The target is the Ig-like domain of human adhesion G protein-coupled receptor A3. The site spans a face of β-strands and the adjoining loops, where hydrophobic, polar and charged side chains lie close together.

Target sequence: PSFYMTPSHRQVVFEGDSLPFQCMASYIDQDMQVLWYQDGRIVETDESQGIFVEKNMIHNCSLIASALTISNIQAGSTGNWGCHVQTKRGNNTRTVDIV

Starting antibody Fv: VH: QVQLVQSGAEVKKPGSSVKVSCKASGGANEIIIISWVRQAPGQGLEYLGEVNLYTGYINYNKKFKGRVTITADKSTSTAYMELSSLRSEDTAVYYCARLEPGKGGTDIPLAYWGQGTMVTVSS VL: DVVMTQSPLSLPVTLGQPASISCRSSQSLVDDDGDNLLNWFQQRPGQSPRRLIYKASNRASGVPDRFSGSGSGTDFTLKISRVEAEDVGVYYCMQSLELPYTFGQGTKLEIK

Folding the sequences together gives this model.
């Protein structure tokens, strides 16, 4: 069982780029959710900002996944982005710095 | 600044219940996970459980399941812990504490602590 | 549940001298990323606990550099290079690898 996010570490981007993110974890209880955030603030789909979040997807009761796409990178798209998963066993986060 | 403000001290009789509140600073669009920890006089620390204020997701220490009820009010950024069927050994300071999301890995639990709420159970 | 054992439980120290506190877990605290999920807290008399060290060796913001953490797997140490009067209090280790989180018994640090 694992938890990961792509991209990771540090991602250099240019204005106008499209940047997909993916977060995946082992699905160990049915109340789990994947949350996305930027600099500590929750991120949800916002078409005006080019932000698209694909709902939590559960595969064969073994994996939970979520995807986030920034379709038009702008100056405000920089910062520390990540996903967060809370489970009956603990809390996990993965992040990437977007510059 | 992260701040956690708890409700005031309580004196309770055996068999009753107590509900302690913990108000967290911060906006409604933040990840706020509040844990509850207690400390009997002169004793160590004991984890009771936690709640995510955004999702309502709750974890309990199974030793207290059935007597501890943890709830949250997202609109006021407040977590609550209720302990029922009180006994004298439940006399303790009850703390709330807030998780700090990790960078690139596991989150950091109990990063910031409230001032504590003394609950005294006496006949 | 993971059992956490601290030693010593009482630690009288002369001002300006080093202090060392040991914490042992009943199972490895290494997570899937290779991090050791061991935390240290300080509780001064009459105050709430405060975080000192997370992930075994990382100092929390605002913690003086005379505090350091080390160790891996099941054996961990908190060191204070030069004890000051304000360091009086009780020190707790806590594992955060799995729920429920569990604490050591505490080590009371006093000035001789």
């Amino acid at each position: 069982p694992s938890f990961y996010m792509t991209p990771s570490h540090r991602q250099v981007v240019f204005e106008g780029d499209s940047l997909p993110f993916q977060c995946m974890a082992s699905y160990i209880d049915q109340d789990m959710q994947v949350l996305w955030y930027q600099d500590g603030r929750i991120v949800e789909t916002d078409e005006s900002q080019g932000i698209f979040v694909e709902k939590n997807m559960i595969h064969n009761c073994s994996l939970i996944a979520s995807a986030l796409t920034i379709s038009n990178i702008q100056a405000g798209s920089t910062g520390n982005w990540g996903c967060h998963v809370q489970t009956k066993r603990g809390n996990n986060t993965r992040t990437v710095d977007i510059v | 600044q992260v701040q956690l403000v708890q409700s005031g001290a309580e004196v309770k009789k055996p068999g009753s219940s107590v509900k302690v509140s913990c108000k967290a600073s911060g906006g409604a669009n933040e990840i706020i996970i509040i844990s509850w920890v207690r400390q009997a006089p002169g004793q160590g620390l004991e984890y009771l459980g936690e709640v995510n204020l955004y999702t309502g997701y709750i974890n309990y220490n199974k030793k207290f399941k059935g007597r501890v009820t943890i709830t949250a009010d997202k609109s006021t950024s407040t977590a609550y812990m209720e302990l029922s069927s009180l006994r004298s050994e439940d006399t303790a300071v009850y703390y709330c504490a807030r998780l700090e999301p990790g960078k690139g890995g596991t989150d950091i639990p109990l990063a910031y602590w409230g001032q504590g709420t003394m609950v005294t159970v006496s006949s | 549940d993971v059992v956490m054992t601290q030693s010593p439980l009482s630690l009288p120290v002369t001002l300006g001298q080093p202090a060392s506190i040991s914490c042992r877990s009943s199972q490895s605290l290494v997570d899937d990323d290779g991090d050791n999920l061991l935390n240290w807290f300080q509780q001064r008399p009459g105050q709430s606990p405060r975080r000192l060290i997370y992930k075994a060796s990382n100092r929390a913001s605002g913690v003086p550099d005379r505090f350091s953490g080390s160790g891996s797997g099941t054996d961990f140490t908190l060191k204070i290079s030069r004890v000051e009067a304000e360091d009086v209090g009780v020190y707790y280790c806590m594992q955060s690898l799995e729920l429920p989180y569990t604490f050591g018994q505490g080590t009371k640090l006093e000035i001789k």

Heavy- and light-chain residues carry the prefixes H: and L:, target residues have none, and numbering is sequential along each chain. No experiment stands behind these structures or binding outcomes; all are computed predictions. Each mutant is made from, and compared with, the best design so far, called the parent sequence.

The first mutant combines H:Y57E and H:K103L. In CDR-H2, H:Y57 hydrogen-bonds to D29 and the K88 backbone and lies against D31, Q86 and T87; in CDR-H3, H:K103 grazes T95. The predicted effect on binding is a reduction. No reliable pose emerges, though a glutamate beside two aspartates would plausibly be repelled.

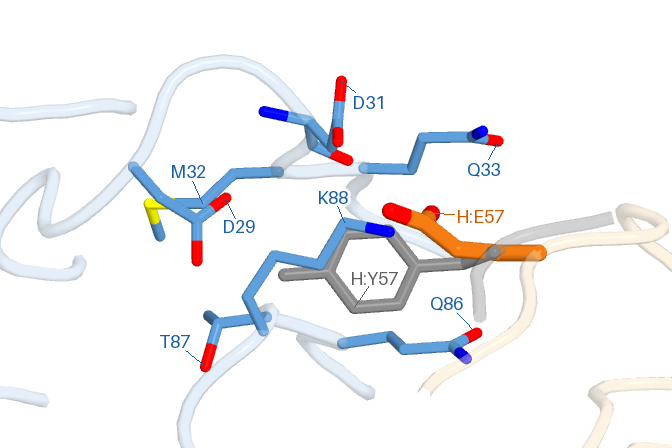
H:Y57E beside D29, D31 and Q86, with the old side chain gray, the new one orange and target residues blue. Throughout, dashed lines are the polar contacts of just the one model drawn; a bond that most other predictions lack is treated as absent in the text.

H:Y57K replaces the same tyrosine, this time alone. Predicted binding improves, and the mutant becomes the parent sequence. Lysine forms salt bridges with D29 and D31 while still resting against Q86 and T87. Charge complementarity probably outweighs the hydrogen bonds lost elsewhere, to Q86, N92 and T93.

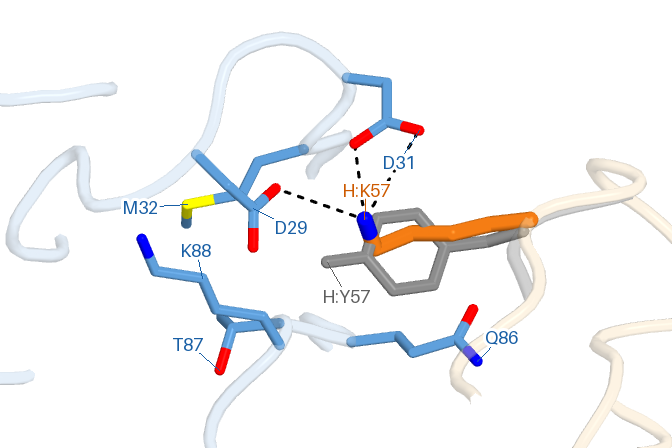
H:Y57K beside D29, D31, Q86 and T87.

H:Y54N, H:D107S and L:D32A come together. H:Y54 covers L35 and I42 and hydrogen-bonds to E44, H:D107 in CDR-H3 bonds to H84 and T93, and L:D32 brushes P1 and S2. The edits make the modelled antibody bind worse. Asparagine retains only L35, serine bonds to T93 and the N91 backbone, and alanine has no steady partner. Losing the aromatic cover may contribute.

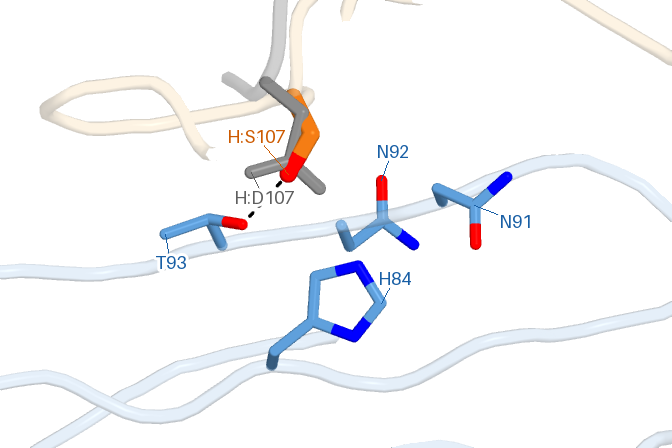
H:D107S near H84, N91 and T93.

H:K57H exchanges the lysine that bridges D29 and D31. The computed outcome is a decline in binding. Histidine touches D31 and Q86 but forms neither salt bridge, presumably because it is shorter and mostly uncharged.

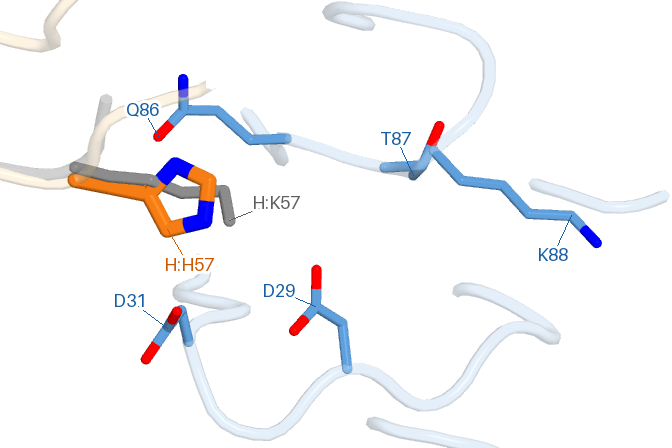
H:K57H near D29, D31 and Q86.

The next mutant carries H:I31Y, H:E50T and H:N59Y. In CDR-H1, H:I31 nestles against Y37, I42 and H84; in CDR-H2, H:E50 hydrogen-bonds to Q86 and N91, and H:N59 to the T87 backbone. Against the parent sequence, it is predicted to lose heavily. With no dependable pose, crowding by the rings and loss of hydrogen bonds remain conjectures.

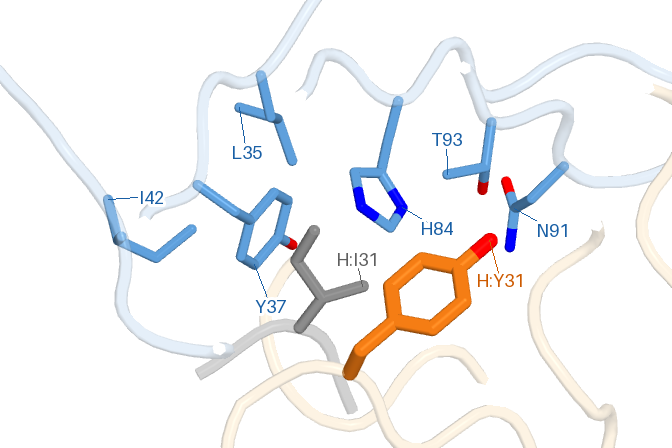
H:I31Y among L35, Y37, I42 and H84.

H:L99E and H:D107G alter CDR-H3, where the leucine leans on N91 and the aspartate bonds to H84 and T93. Their expected effect is weaker binding. Glutamate hydrogen-bonds to N91, and glycine pairs with its backbone. These bonds apparently do not make up for the side chains removed.

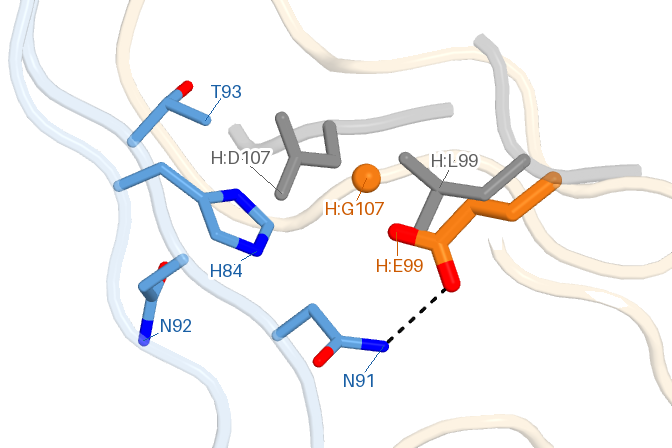
H:D107G and H:L99E near H84, N91 and T93.

H:E50S and H:N52S shorten the glutamate bonded to Q86 and N91 and an asparagine that skims L35 and Q86. Modelled binding worsens. H:S52 gains a hydrogen bond to Q86, but H:S50 makes no lasting contact, and H:N59 releases T87. Serine at H:50 is probably too short to reach the target.

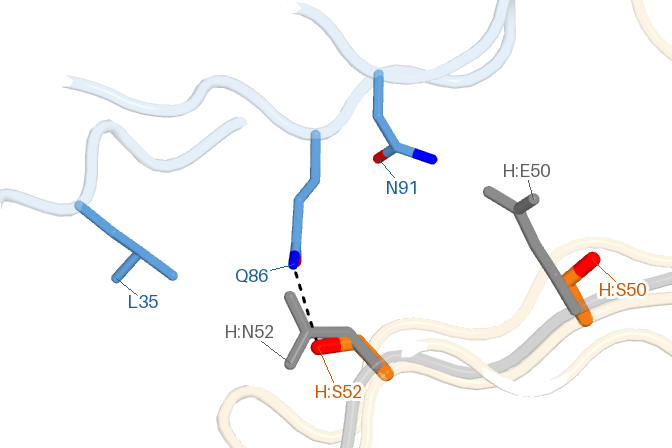
H:E50S and H:N52S near L35, Q86 and N91.

H:I33Q and H:K57T replace an isoleucine at the fringe of H84 and N91 and the lysine paired with D29 and D31. They are predicted to make binding far worse. The pose is uncertain, but the missing positive charge is a likely contributor.

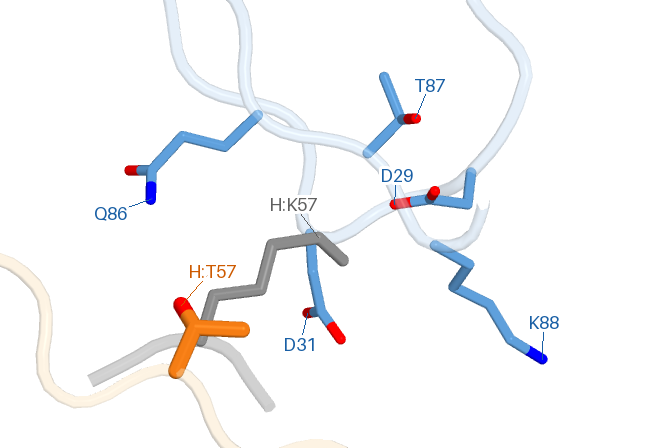
H:K57T near D29, D31 and T87.

H:K57E, on its own, reverses the charge facing those aspartates. The outcome is a steep decline in predicted binding. Glutamate only grazes D31, M32, Q33 and Q86, and a new salt bridge from H:E30 to R41 does not compensate. Repulsion by the acidic loop is the natural inference.

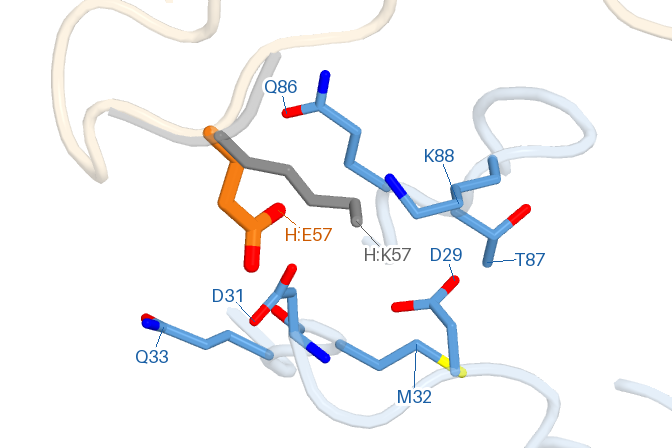
H:K57E near D29, D31, M32, Q33 and Q86.

H:P101L in CDR-H3 and L:L97Y in CDR-L3 change residues in faint contact with Y37 and R89, respectively. The pair wins on predicted binding and joins the parent sequence. H:L101 settles against H84, while L:Y97 remains marginal to R89. The added packing points to the leucine, although neither edit is tested alone.

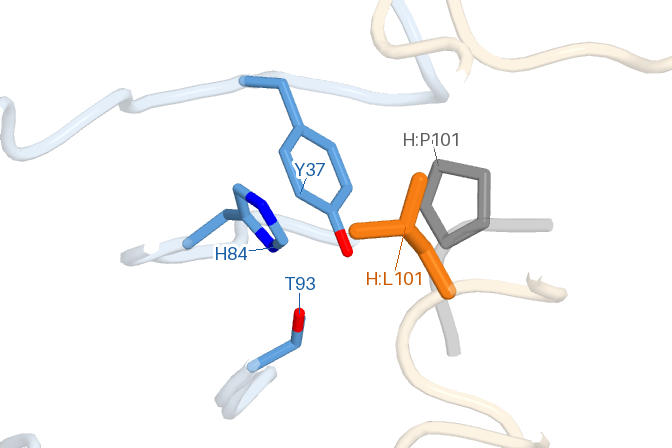
H:P101L near Y37, H84 and T93.

H:I58A and H:D107P replace an isoleucine with no regular target partner and the aspartate, now bonded to the side chain and backbone of T93. The computed effect on binding is a reduction. Alanine stays out of contact, and proline touches T93 without hydrogen bonding. Its rigid ring and lack of a backbone NH may fit poorly beside this strand.

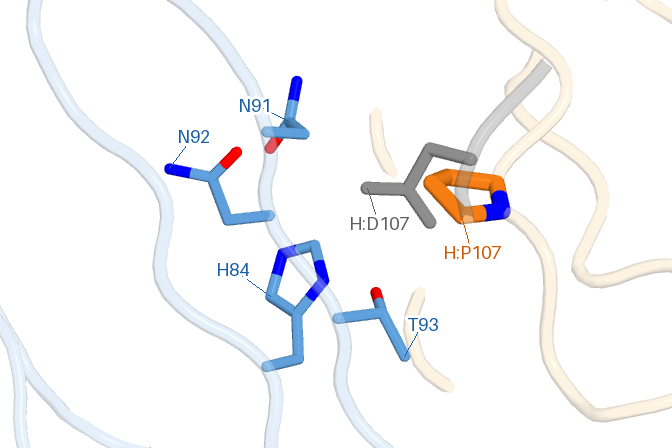
H:D107P near N91, N92 and T93.

H:T55S and H:L99K change a threonine resting on Q33 and L35 and the leucine against N91. Predicted binding worsens sharply. Serine loses contact, and although lysine hydrogen-bonds to N91, H:E50 lets go of Q86 and H:L101 leaves H84. Lost packing and an intruding charge could both be responsible.

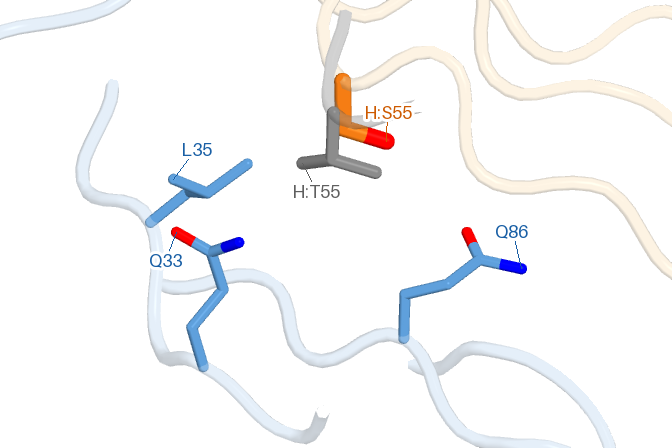
H:T55S near Q33, L35 and Q86.

H:N29Y and H:T106H enlarge a CDR-H1 residue lying against G40 and a CDR-H3 residue that just reaches T93. The modelled antibody binds about as before, so the parent sequence stands. Tyrosine adds contact with Y37 and histidine engages N92, but H:K57 loses its salt bridge to D31. The gains and loss may cancel.

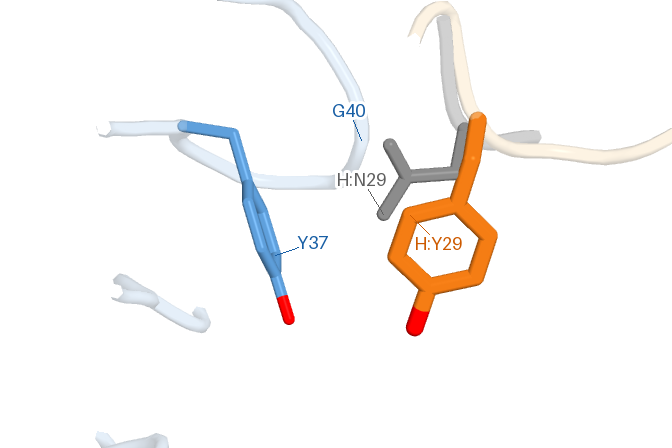
H:N29Y near Y37 and G40.

H:I31V, H:N59P and H:D107Q are made together. The isoleucine contacts L35, Y37, I42 and H84, the asparagine bonds to the T87 backbone, and the aspartate to T93. The outcome is a large fall in expected binding. No trustworthy structure is available to apportion the loss.

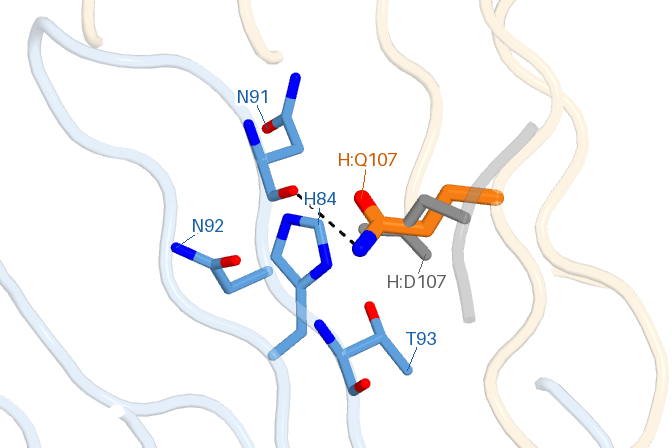
H:D107Q near H84, N92 and T93.

Another mutant combines H:N29M, H:N52S and H:D107V. H:N29 lies against G40, H:N52 lightly touches L35, H84 and Q86, and H:D107 bonds to T93. It is predicted to win on binding and becomes the parent sequence. Methionine spans Y37 and G40, valine lies along N91, N92 and T93, and serine brushes Q86. The H:G105 backbone also gains a hydrogen bond to T95. Broader packing plausibly helps, but the credit belongs to the combination.

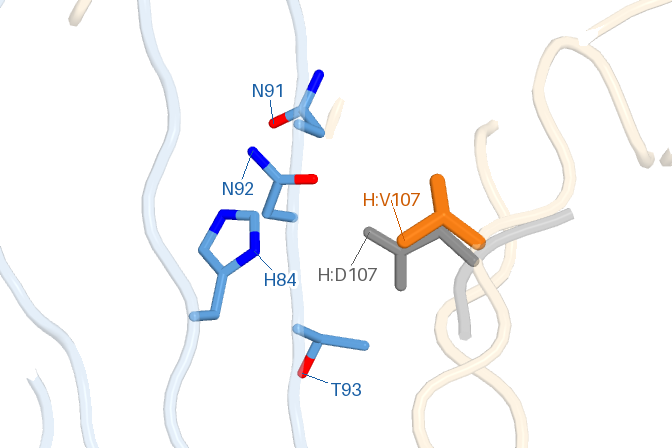
H:D107V near N91, N92 and T93.

H:M29S, H:L101I and L:Y97L change the methionine on Y37 and G40, the leucine on H84 and T93, and the tyrosine near R89. Their predicted effect is a large reduction in binding. Isoleucine keeps both partners and L:L97 stays peripheral, but serine scarcely reaches G40. H:I31 also loses L35 and H:V107 loses T93, suggesting a wider loosening.

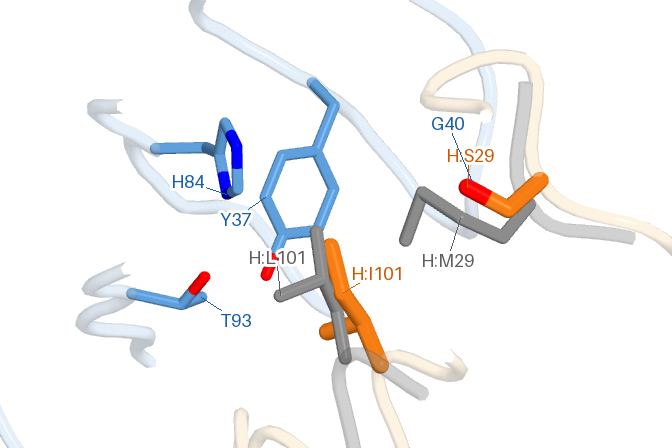
H:L101I and H:M29S near Y37, G40, H84 and T93.

H:M29D, H:K57Y and H:V107T replace that methionine, the lysine paired with D29, and the valine along N91 to T93. Computed binding worsens greatly. Aspartate and threonine make only glancing contacts, while tyrosine offers D29 a hydrogen bond in place of a salt bridge. Packing and charge pairing probably suffer together.

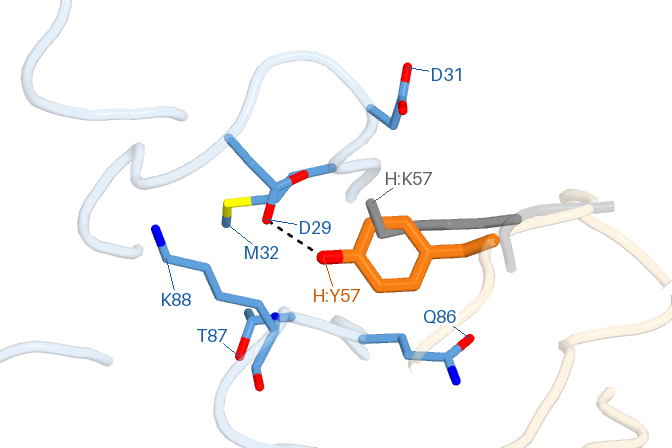
H:K57Y near D29, D31, Q86 and K88.

The best design overall carries H:N29M, H:N52S, H:Y57K, H:P101L, H:D107V and L:L97Y. It is predicted to bind far better than the start, and its interface is modelled with confidence.

Its sequence: VH: QVQLVQSGAEVKKPGSSVKVSCKASGGAMEIIIISWVRQAPGQGLEYLGEVSLYTGKINYNKKFKGRVTITADKSTSTAYMELSSLRSEDTAVYYCARLELGKGGTVIPLAYWGQGTMVTVSS VL: DVVMTQSPLSLPVTLGQPASISCRSSQSLVDDDGDNLLNWFQQRPGQSPRRLIYKASNRASGVPDRFSGSGSGTDFTLKISRVEAEDVGVYYCMQSYELPYTFGQGTKLEIK

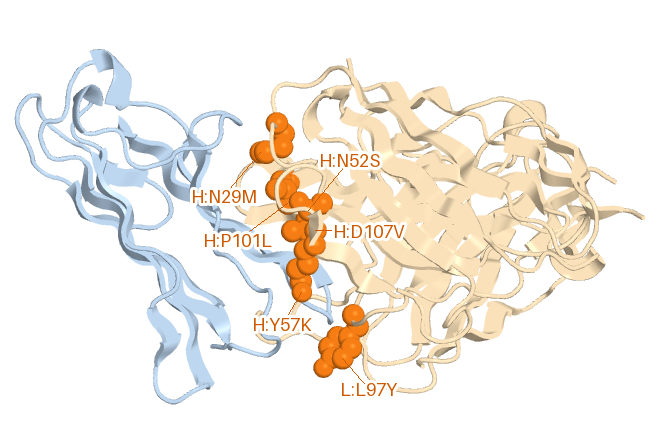
The whole final complex, with the target pale blue, the antibody pale orange and side chains that differ from the start as orange spheres.

The predictions most clearly favor a long, positive side chain at H:57, facing the acidic loop at D29 and D31. In single edits, lysine outranks tyrosine and histidine, and glutamate falls far behind.

The other preferences are inferred from combined edits. They favor nonpolar packing, with methionine at H:29 over Y37 and G40, isoleucine at H:31 among L35, Y37, I42 and H84, leucine at H:99 on N91, leucine at H:101 on H84 and T93, and valine at H:107 along N91 to T93. They also favor keeping H:Y54 and H:T55 over L35, and the hydrogen bonds from H:E50 to Q86 and N91 and from H:N59 to T87. Left unedited, the H:G104 and H:G105 backbones meet T95, L:D33 pairs with R94, and L:L99 rests on K88 to G90.

The changes to avoid, on this evidence, are an acid at H:57, a charge at H:99, short polar replacements for H:M29, and truncation of H:E50 or H:Y54. A new hydrogen bond seldom appears to repay the loss of packing or of a well-placed charge.